Biochemist: The target is the acyl-coenzyme A thioesterase THEM4: MAGPEDVLNGGIIATIIDCHSICTAIADAYRRENREINTKPFIWYVTASLKIDYLRPTPIAELVTLRSRIKEVKGKKTIVLCSLYSGDEERVKAEVVAVRVPVDMWYKG

The starting binder is a nanobody: QVQLQESGGGLVQAGGSLRLSCAASGSGSKILVMGWYRQAPGKQREFVAISALREELYAGSVKGRFTISRDNAKNTVYLQMNSLEPEDTAVYYCNVITTDDEYWGQGTQVTVSA

This is the structural model for those sequences.
Amino acid sequence: MAGPEDVLNGGIIATIIDCHSICTAIADAYRRENREINTKPFIWYVTASLKIDYLRPTPIAELVTLRSRIKEVKGKKTIVLCSLYSGDEERVKAEVVAVRVPVDMWYKG
Amino acid sequence: QVQLQESGGGLVQAGGSLRLSCAASGSGSKILVMGWYRQAPGKQREFVAISALREELYAGSVKGRFTISRDNAKNTVYLQMNSLEPEDTAVYYCNVITTDDEYWGQGTQVTVSA
Repeated sequence: MAGPEDVLNGGIIATIIDCHSICTAIADAYRRENREINTKPFIWYVTASLKIDYLRPTPIAELVTLRSRIKEVKGKKTIVLCSLYSGDEERVKAEVVAVRVPVDMWYKG
Repeated sequence: QVQLQESGGGLVQAGGSLRLSCAASGSGSKILVMGWYRQAPGKQREFVAISALREELYAGSVKGRFTISRDNAKNTVYLQMNSLEPEDTAVYYCNVITTDDEYWGQGTQVTVSA
């Protein structure tokens, strides 16, 4: 069952961290190629591993912020460190392994 | 430290099917992603399919015809190739990404005759 109503659900936190970390990896790859984001040929990553440490409860009523950085890039693999904050306090810490896929274009419009 | 053994390639007539296999063996590292790439004569290597944590992705040219699957107990990835066309002729390479490194197989030839 879900946790207390006044805290943000852990599964939702995982989703937010995953999405933000993949976006970070994509943006980094565009930057490394000296290209504007979302230009062709498109760059895409898939999540290979998501390790999340829930350090403290995350209150629903407070603004959350995400801070991420690239830890490592090796070939198609990018490791992103991502933390979720509320009230200047680190609530959740994650390490995300993203793998670049060479997609020709968007599969669905 | 990961060794990849590909099998299942060969010659087939257009419209036929083949099933490729790639078994990963070796020390210690956790396998994160397994996939397939191919290289036709005179062309650059291209993505075919990848099996990641909770999603499978395909190149547009093979979607609906090829299916990737994994047997995690055997550390083996498969590529079921149906409705083969001459344009699918290529050397198919297994690709594995572990916690430590990226590995490539030696390749298996697939030839689709008209």

Where do they meet?

Structural biologist: Mostly along the target's strands, where V46, A48, V97, V99 and V101 offer a nonpolar surface beside K74, K76 and K77. The binder's CDR1 and CDR2 rest on the nonpolar part, while CDR3 reaches the lysines. Numbering runs sequentially along each chain, not by an antibody scheme. All structures and effects here are computed, not measured experimentally.

Biochemist: What does T to Y at position 99 of the binder do?

Structural biologist: This CDR3 threonine makes a backbone hydrogen bond with target K77. The replacement is predicted to boost binding. Tyrosine keeps that bond, hydrogen-bonds to target K71 and E95, and lies against I79, E95 and V97, so its broad ring and polar tip probably suit this mixed patch. This design becomes the reference, the best so far and the basis for further replacements.

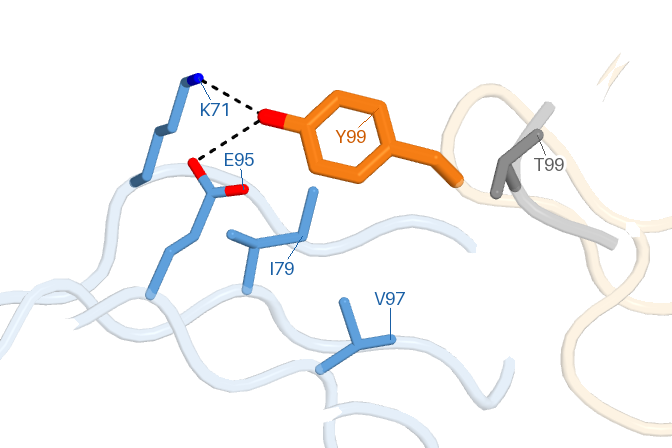
T to Y at position 99, with the old side chain gray, the new one orange, and target K71, I79, E95 and V97 blue. In every panel, a dashed line is a polar contact in that particular model; only those that persist from model to model count as bonds in the text.

Biochemist: And next door, D to E at position 100?

Structural biologist: The aspartate has a backbone hydrogen bond with target K74. Predicted affinity stays about level, and the reference stands. Glutamate makes the same bond, which presumably depends little on side-chain length.

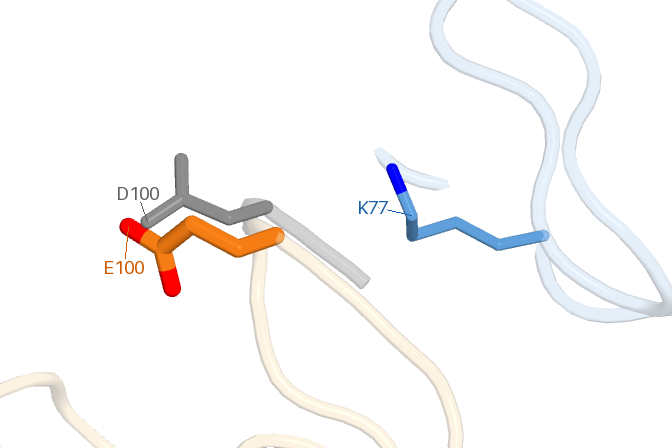
D to E at position 100, beside target K77.

Biochemist: What about Y to Q at position 99?

Structural biologist: The tyrosine spans target K71, I79, E95 and V97. Replacing it is expected to reduce affinity. Glutamine retains only the backbone bond to target K77, suggesting that a polar tip without the ring is insufficient.

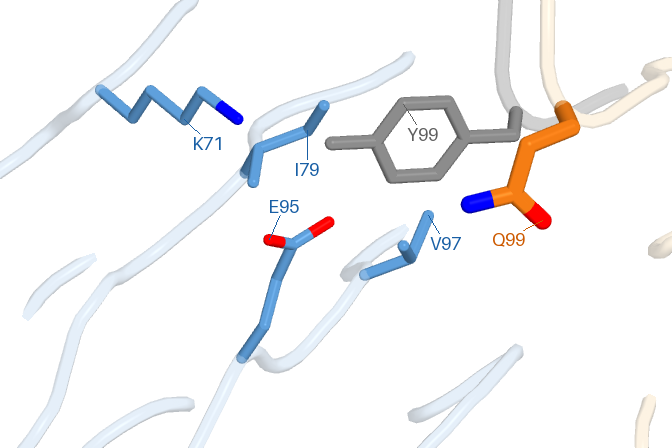
Y to Q at position 99, with target K71, I79, E95 and V97.

Biochemist: How does Y to E at position 99 compare?

Structural biologist: It removes the same ring, whose hydroxyl bonds to target K71 and E95. This design is predicted to diminish binding too. Only the backbone bond survives, and no salt bridge forms with target K71, perhaps because E95 nearby discourages another acid. Tyrosine stays.

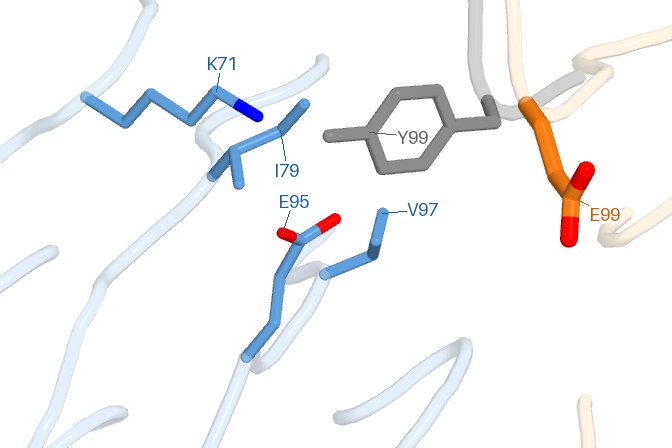
Y to E at position 99, facing target K71, I79, E95 and V97.

Biochemist: In CDR2, what of A to F at position 52 with L to F at position 57?

Structural biologist: Both old residues only graze the target, the alanine at V46 and T47, the leucine at V46, V101, W106 and Y107. The pair is expected to reduce affinity sharply. No reliable bound arrangement emerges, so crowding by the rings is only a guess, and neither can be blamed individually.

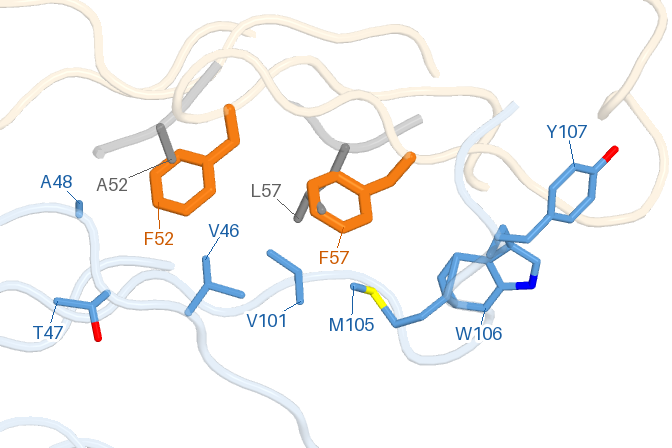
A to F at position 52 and L to F at position 57, near target V46, T47, V101, W106 and Y107.

Biochemist: What happens with L to V at position 32?

Structural biologist: In the reference, this CDR1 leucine rests against target S49 and V97. Valine is predicted to diminish binding greatly. The binder cannot be placed with confidence, though a shorter side chain that branches close to the backbone may fit poorly here.

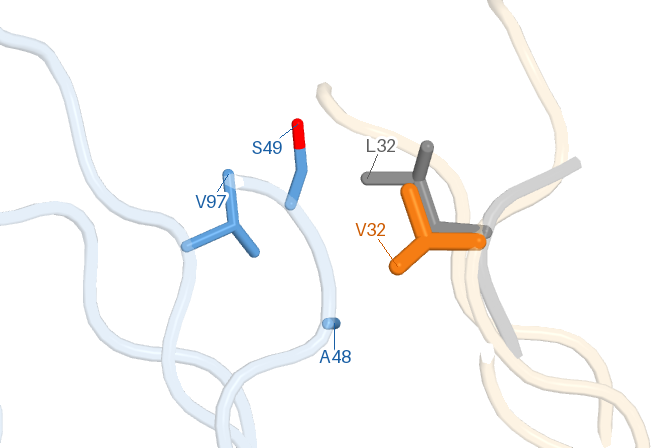
L to V at position 32, overlaid on the reference pose, with target A48, S49 and V97.

Biochemist: And L to Y at position 32, together with E to H at position 56?

Structural biologist: The leucine covers target S49 and V97, while the CDR2 glutamate brushes target Y107 and K108. Expected affinity hardly moves. Tyrosine keeps the leucine's partners and adds target A48, histidine stays peripheral, and binder E55 gains a salt bridge to target K108. The contacts don't explain why these additions bring no benefit. The reference is unchanged.

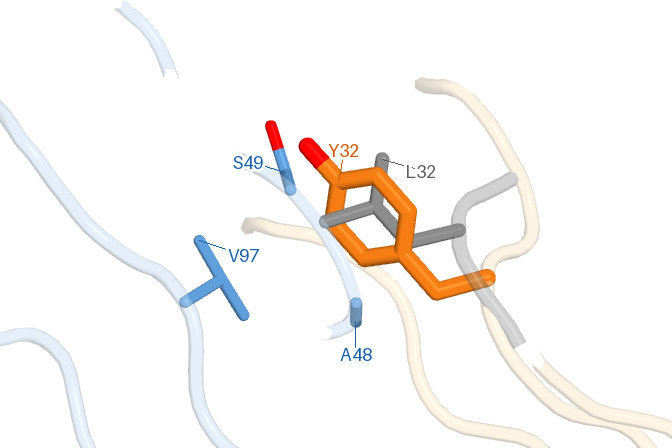
L to Y at position 32, alongside target A48, S49 and V97.

Biochemist: What about T to N at position 98 plus Y to L at position 99?

Structural biologist: The threonine skims target K77, and the tyrosine occupies the patch around target I79. This design is expected to reduce affinity. Asparagine remains marginal, while leucine holds only the backbone bond. Losing the tyrosine's contacts is the likelier cause, though the replacements come together.

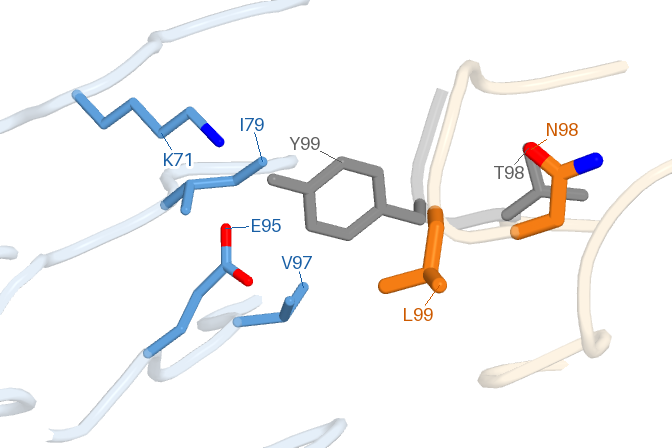
T to N at position 98 and Y to L at position 99, with target K71, I79, E95 and V97.

Biochemist: How do R to Y at position 54 and L to P at position 57 fare?

Structural biologist: The CDR2 arginine has no lasting contact, and the leucine has only glancing ones. Together the replacements are predicted to boost binding, giving a new reference. Tyrosine settles on target T47, proline meets target M105 and Y107, and binder L53 gains a backbone-to-backbone hydrogen bond with T47. The loop probably sits better along the target strand, though the credit can't be divided.

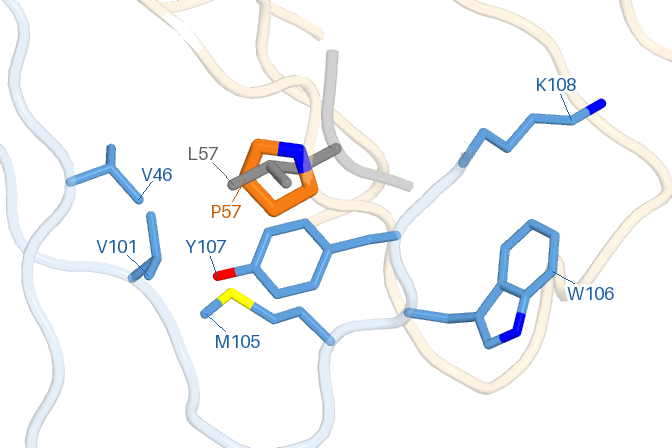
L to P at position 57, among target V46, V101, M105, W106, Y107 and K108.

Biochemist: What follows from N to H at position 95 with T to E at position 98?

Structural biologist: In CDR3, the asparagine hydrogen-bonds to target K76 and the threonine scarcely reaches K77. The combination is predicted to diminish binding. Glutamate stays marginal, and histidine merely leans on target K76, which also loses its hydrogen bond from binder Y37 and its salt bridge with binder E102. The bulkier ring may disrupt that polar network.

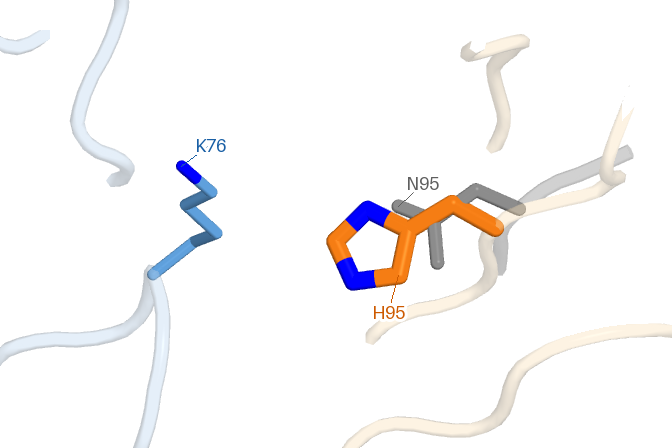
N to H at position 95, next to target K76.

Biochemist: And L to F at position 53?

Structural biologist: This CDR2 leucine lies along target T47, A48 and S49. Binding is predicted to be about the same, so leucine stays. Phenylalanine preserves the backbone bond to target T47 and trades S49 for L50, apparently an even exchange.

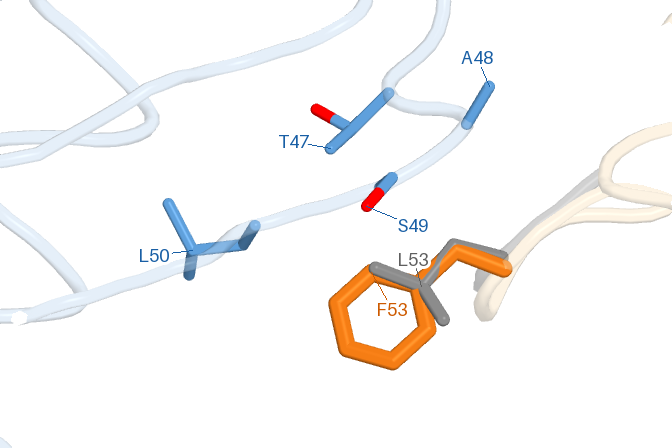
L to F at position 53, along target T47, A48, S49 and L50.

Biochemist: What does Y to L at position 54 do?

Structural biologist: The tyrosine sits against target T47. Leucine is expected to reduce affinity substantially. It finds no stable contact, and binder L53 loses its backbone bond to target T47. That bond is also absent with arginine at 54, so the ring may help hold the loop against the strand.

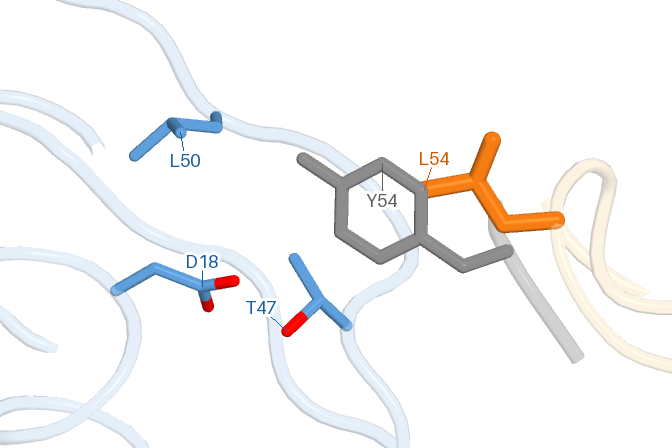
Y to L at position 54, with target D18, T47 and L50.

Biochemist: How about L to E at position 32 and I to Y at position 50?

Structural biologist: The leucine touches target S49 and V97, and the CDR2 isoleucine touches target V101. This pair is expected to enhance affinity, and both enter the reference. Glutamate hydrogen-bonds to target S49 while still touching V97. Tyrosine covers target V99 and V101 and hydrogen-bonds to K76. Each adds a polar bond without giving up packing, which plausibly explains their joint gain.

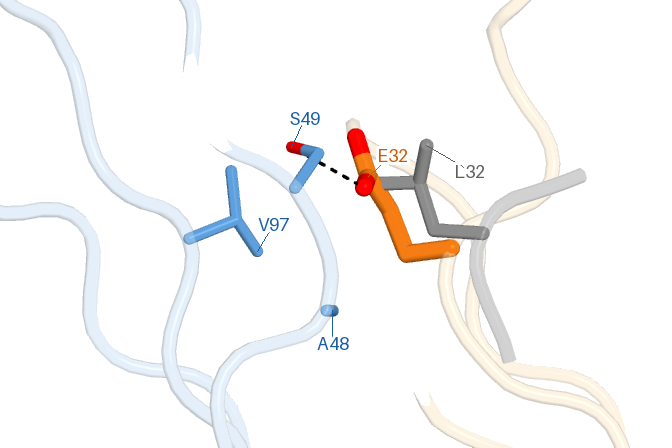
L to E at position 32, beside target A48, S49 and V97.

Biochemist: Then what of E to Y at position 32 with Y to R at position 99?

Structural biologist: The glutamate bonds to target S49, and the tyrosine to target K71 and E95. Replacing both is predicted to diminish binding. Binder Y32 packs more widely but lacks the hydrogen bond. Arginine forms a salt bridge with target E95, yet loses the ring's packing and brings positive charge close to K71. Either replacement could contribute.

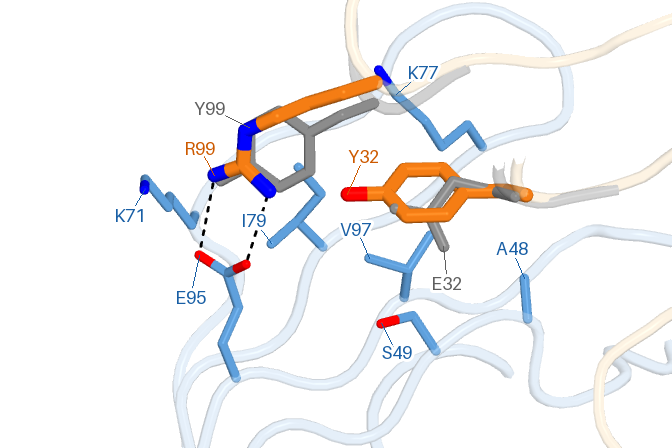
E to Y at position 32 and Y to R at position 99, with target S49, K71, I79, E95 and V97.

Biochemist: And L to I at position 53 alongside D to T at position 101?

Structural biologist: The leucine lines target T47 through S49, and the CDR3 aspartate forms a salt bridge with target K74. These replacements are expected to reduce affinity. Isoleucine keeps the backbone bond but no longer reaches target S49, and neutral threonine cannot supply the charge pair. Both losses may matter.

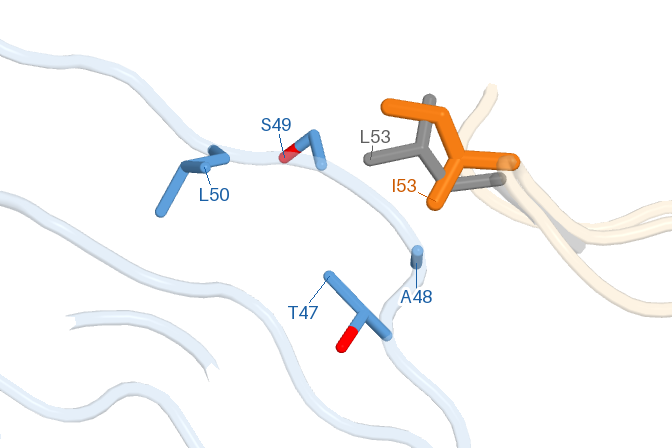
L to I at position 53, near target T47, A48, S49 and L50.

Biochemist: What about L to A at position 53 with Y to L at position 99?

Structural biologist: The old residues cover separate target patches, around A48 and I79 respectively. The design is predicted to diminish binding severely. Both backbone bonds persist, but alanine misses target S49 and leucine reproduces none of the tyrosine's side-chain contacts. Backbone bonds alone seem unable to compensate.

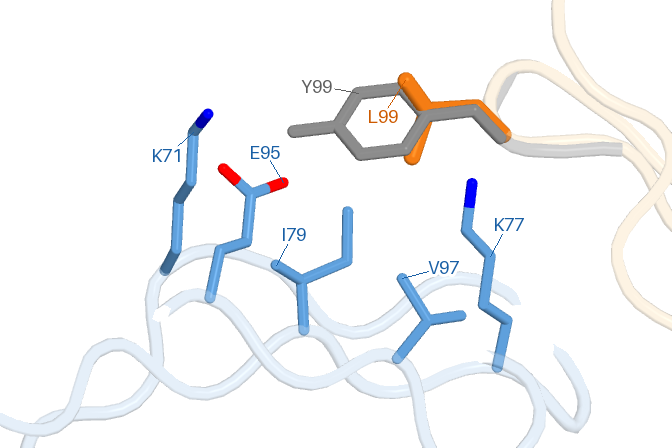
Y to L at position 99, with target K71, K77, I79, E95 and V97.

Biochemist: How does Y to K at position 50 turn out?

Structural biologist: The tyrosine bonds to target K76 and rests on V99 and V101. Lysine is expected to reduce affinity markedly. It still touches both valines but loses the hydrogen bond, and its positive charge is probably unwelcome near the target's lysine.

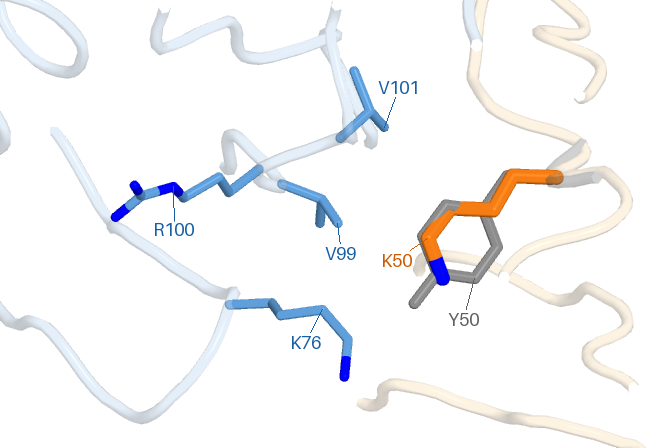
Y to K at position 50, facing target K76, V99, R100 and V101.

Biochemist: And Y to W at position 58 with I to Q at position 97?

Structural biologist: The CDR2 tyrosine just brushes target M105, while the CDR3 isoleucine nestles against target K76, K77 and V99. Together the replacements are predicted to diminish binding greatly. The modelled complex is too uncertain to read contacts from. Lost nonpolar packing at 97 or added bulk at 58 might be responsible.

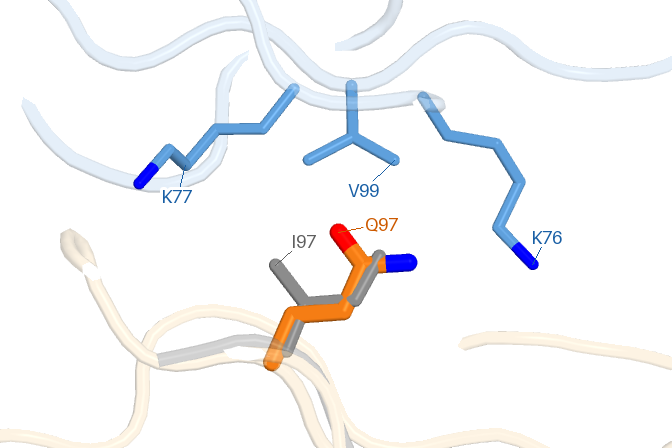
I to Q at position 97, overlaid on the reference pose, with target K76, K77 and V99.

Biochemist: What do A to R at position 59 and D to Q at position 100 do?

Structural biologist: The CDR2 alanine has no consistent target partner, and the aspartate has its backbone bond with target K74. Predicted binding is essentially unchanged, so neither replacement is kept. Arginine finds no partner either, and glutamine preserves the bond, suggesting that these side chains contribute little.

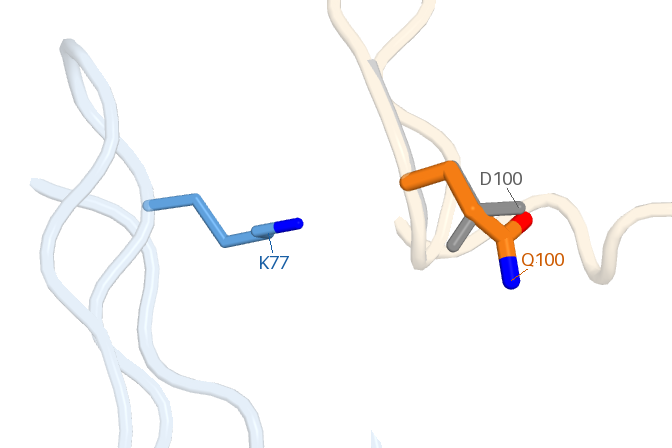
D to Q at position 100, beside target K77.

Biochemist: Which design comes out best overall?

Structural biologist: The one carrying E32, Y50, Y54, P57 and Y99, which together are expected to enhance affinity greatly over the start: QVQLQESGGGLVQAGGSLRLSCAASGSGSKIEVMGWYRQAPGKQREFVAYSALYEEPYAGSVKGRFTISRDNAKNTVYLQMNSLEPEDTAVYYCNVITYDDEYWGQGTQVTVSA

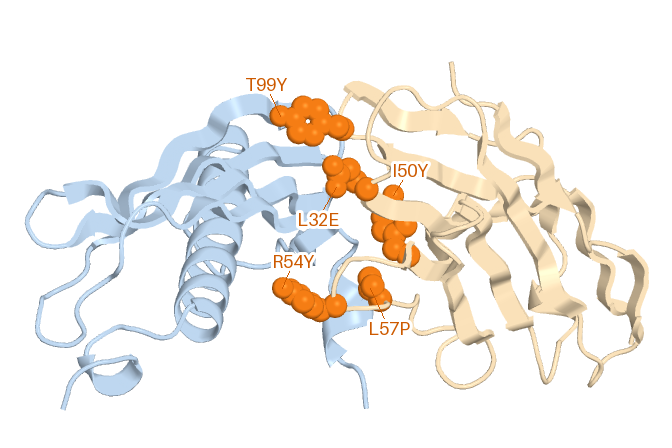
The whole final complex, with the target pale blue, the binder pale orange, and side chains that differ from the start as orange spheres.

Biochemist: So what does this target want from a binder?

Structural biologist: The predictions favor side chains that pack and hydrogen-bond at once. Binder Y99 does this at target K71, I79, E95 and V97, and binder Y50 at target K76, V99 and V101. Binder position 32 suits glutamate and accommodates leucine or tyrosine, but not valine.

In CDR2, they favor leucine or phenylalanine at 53, backbone-bonded to target T47, with binder Y54 and P57. Y54's role may be indirect, since its own packing is not evident in the final complex. Around the target's lysines, they favor keeping binder Y37 and N95 for hydrogen bonds, D101 and E102 for salt bridges, and I97 for packing. Binder positions 59 and 100 look tolerant.

They argue against removing the tyrosines at binder positions 50, 54 or 99, putting positive charge near the target's lysines, or placing phenylalanines at both 52 and 57.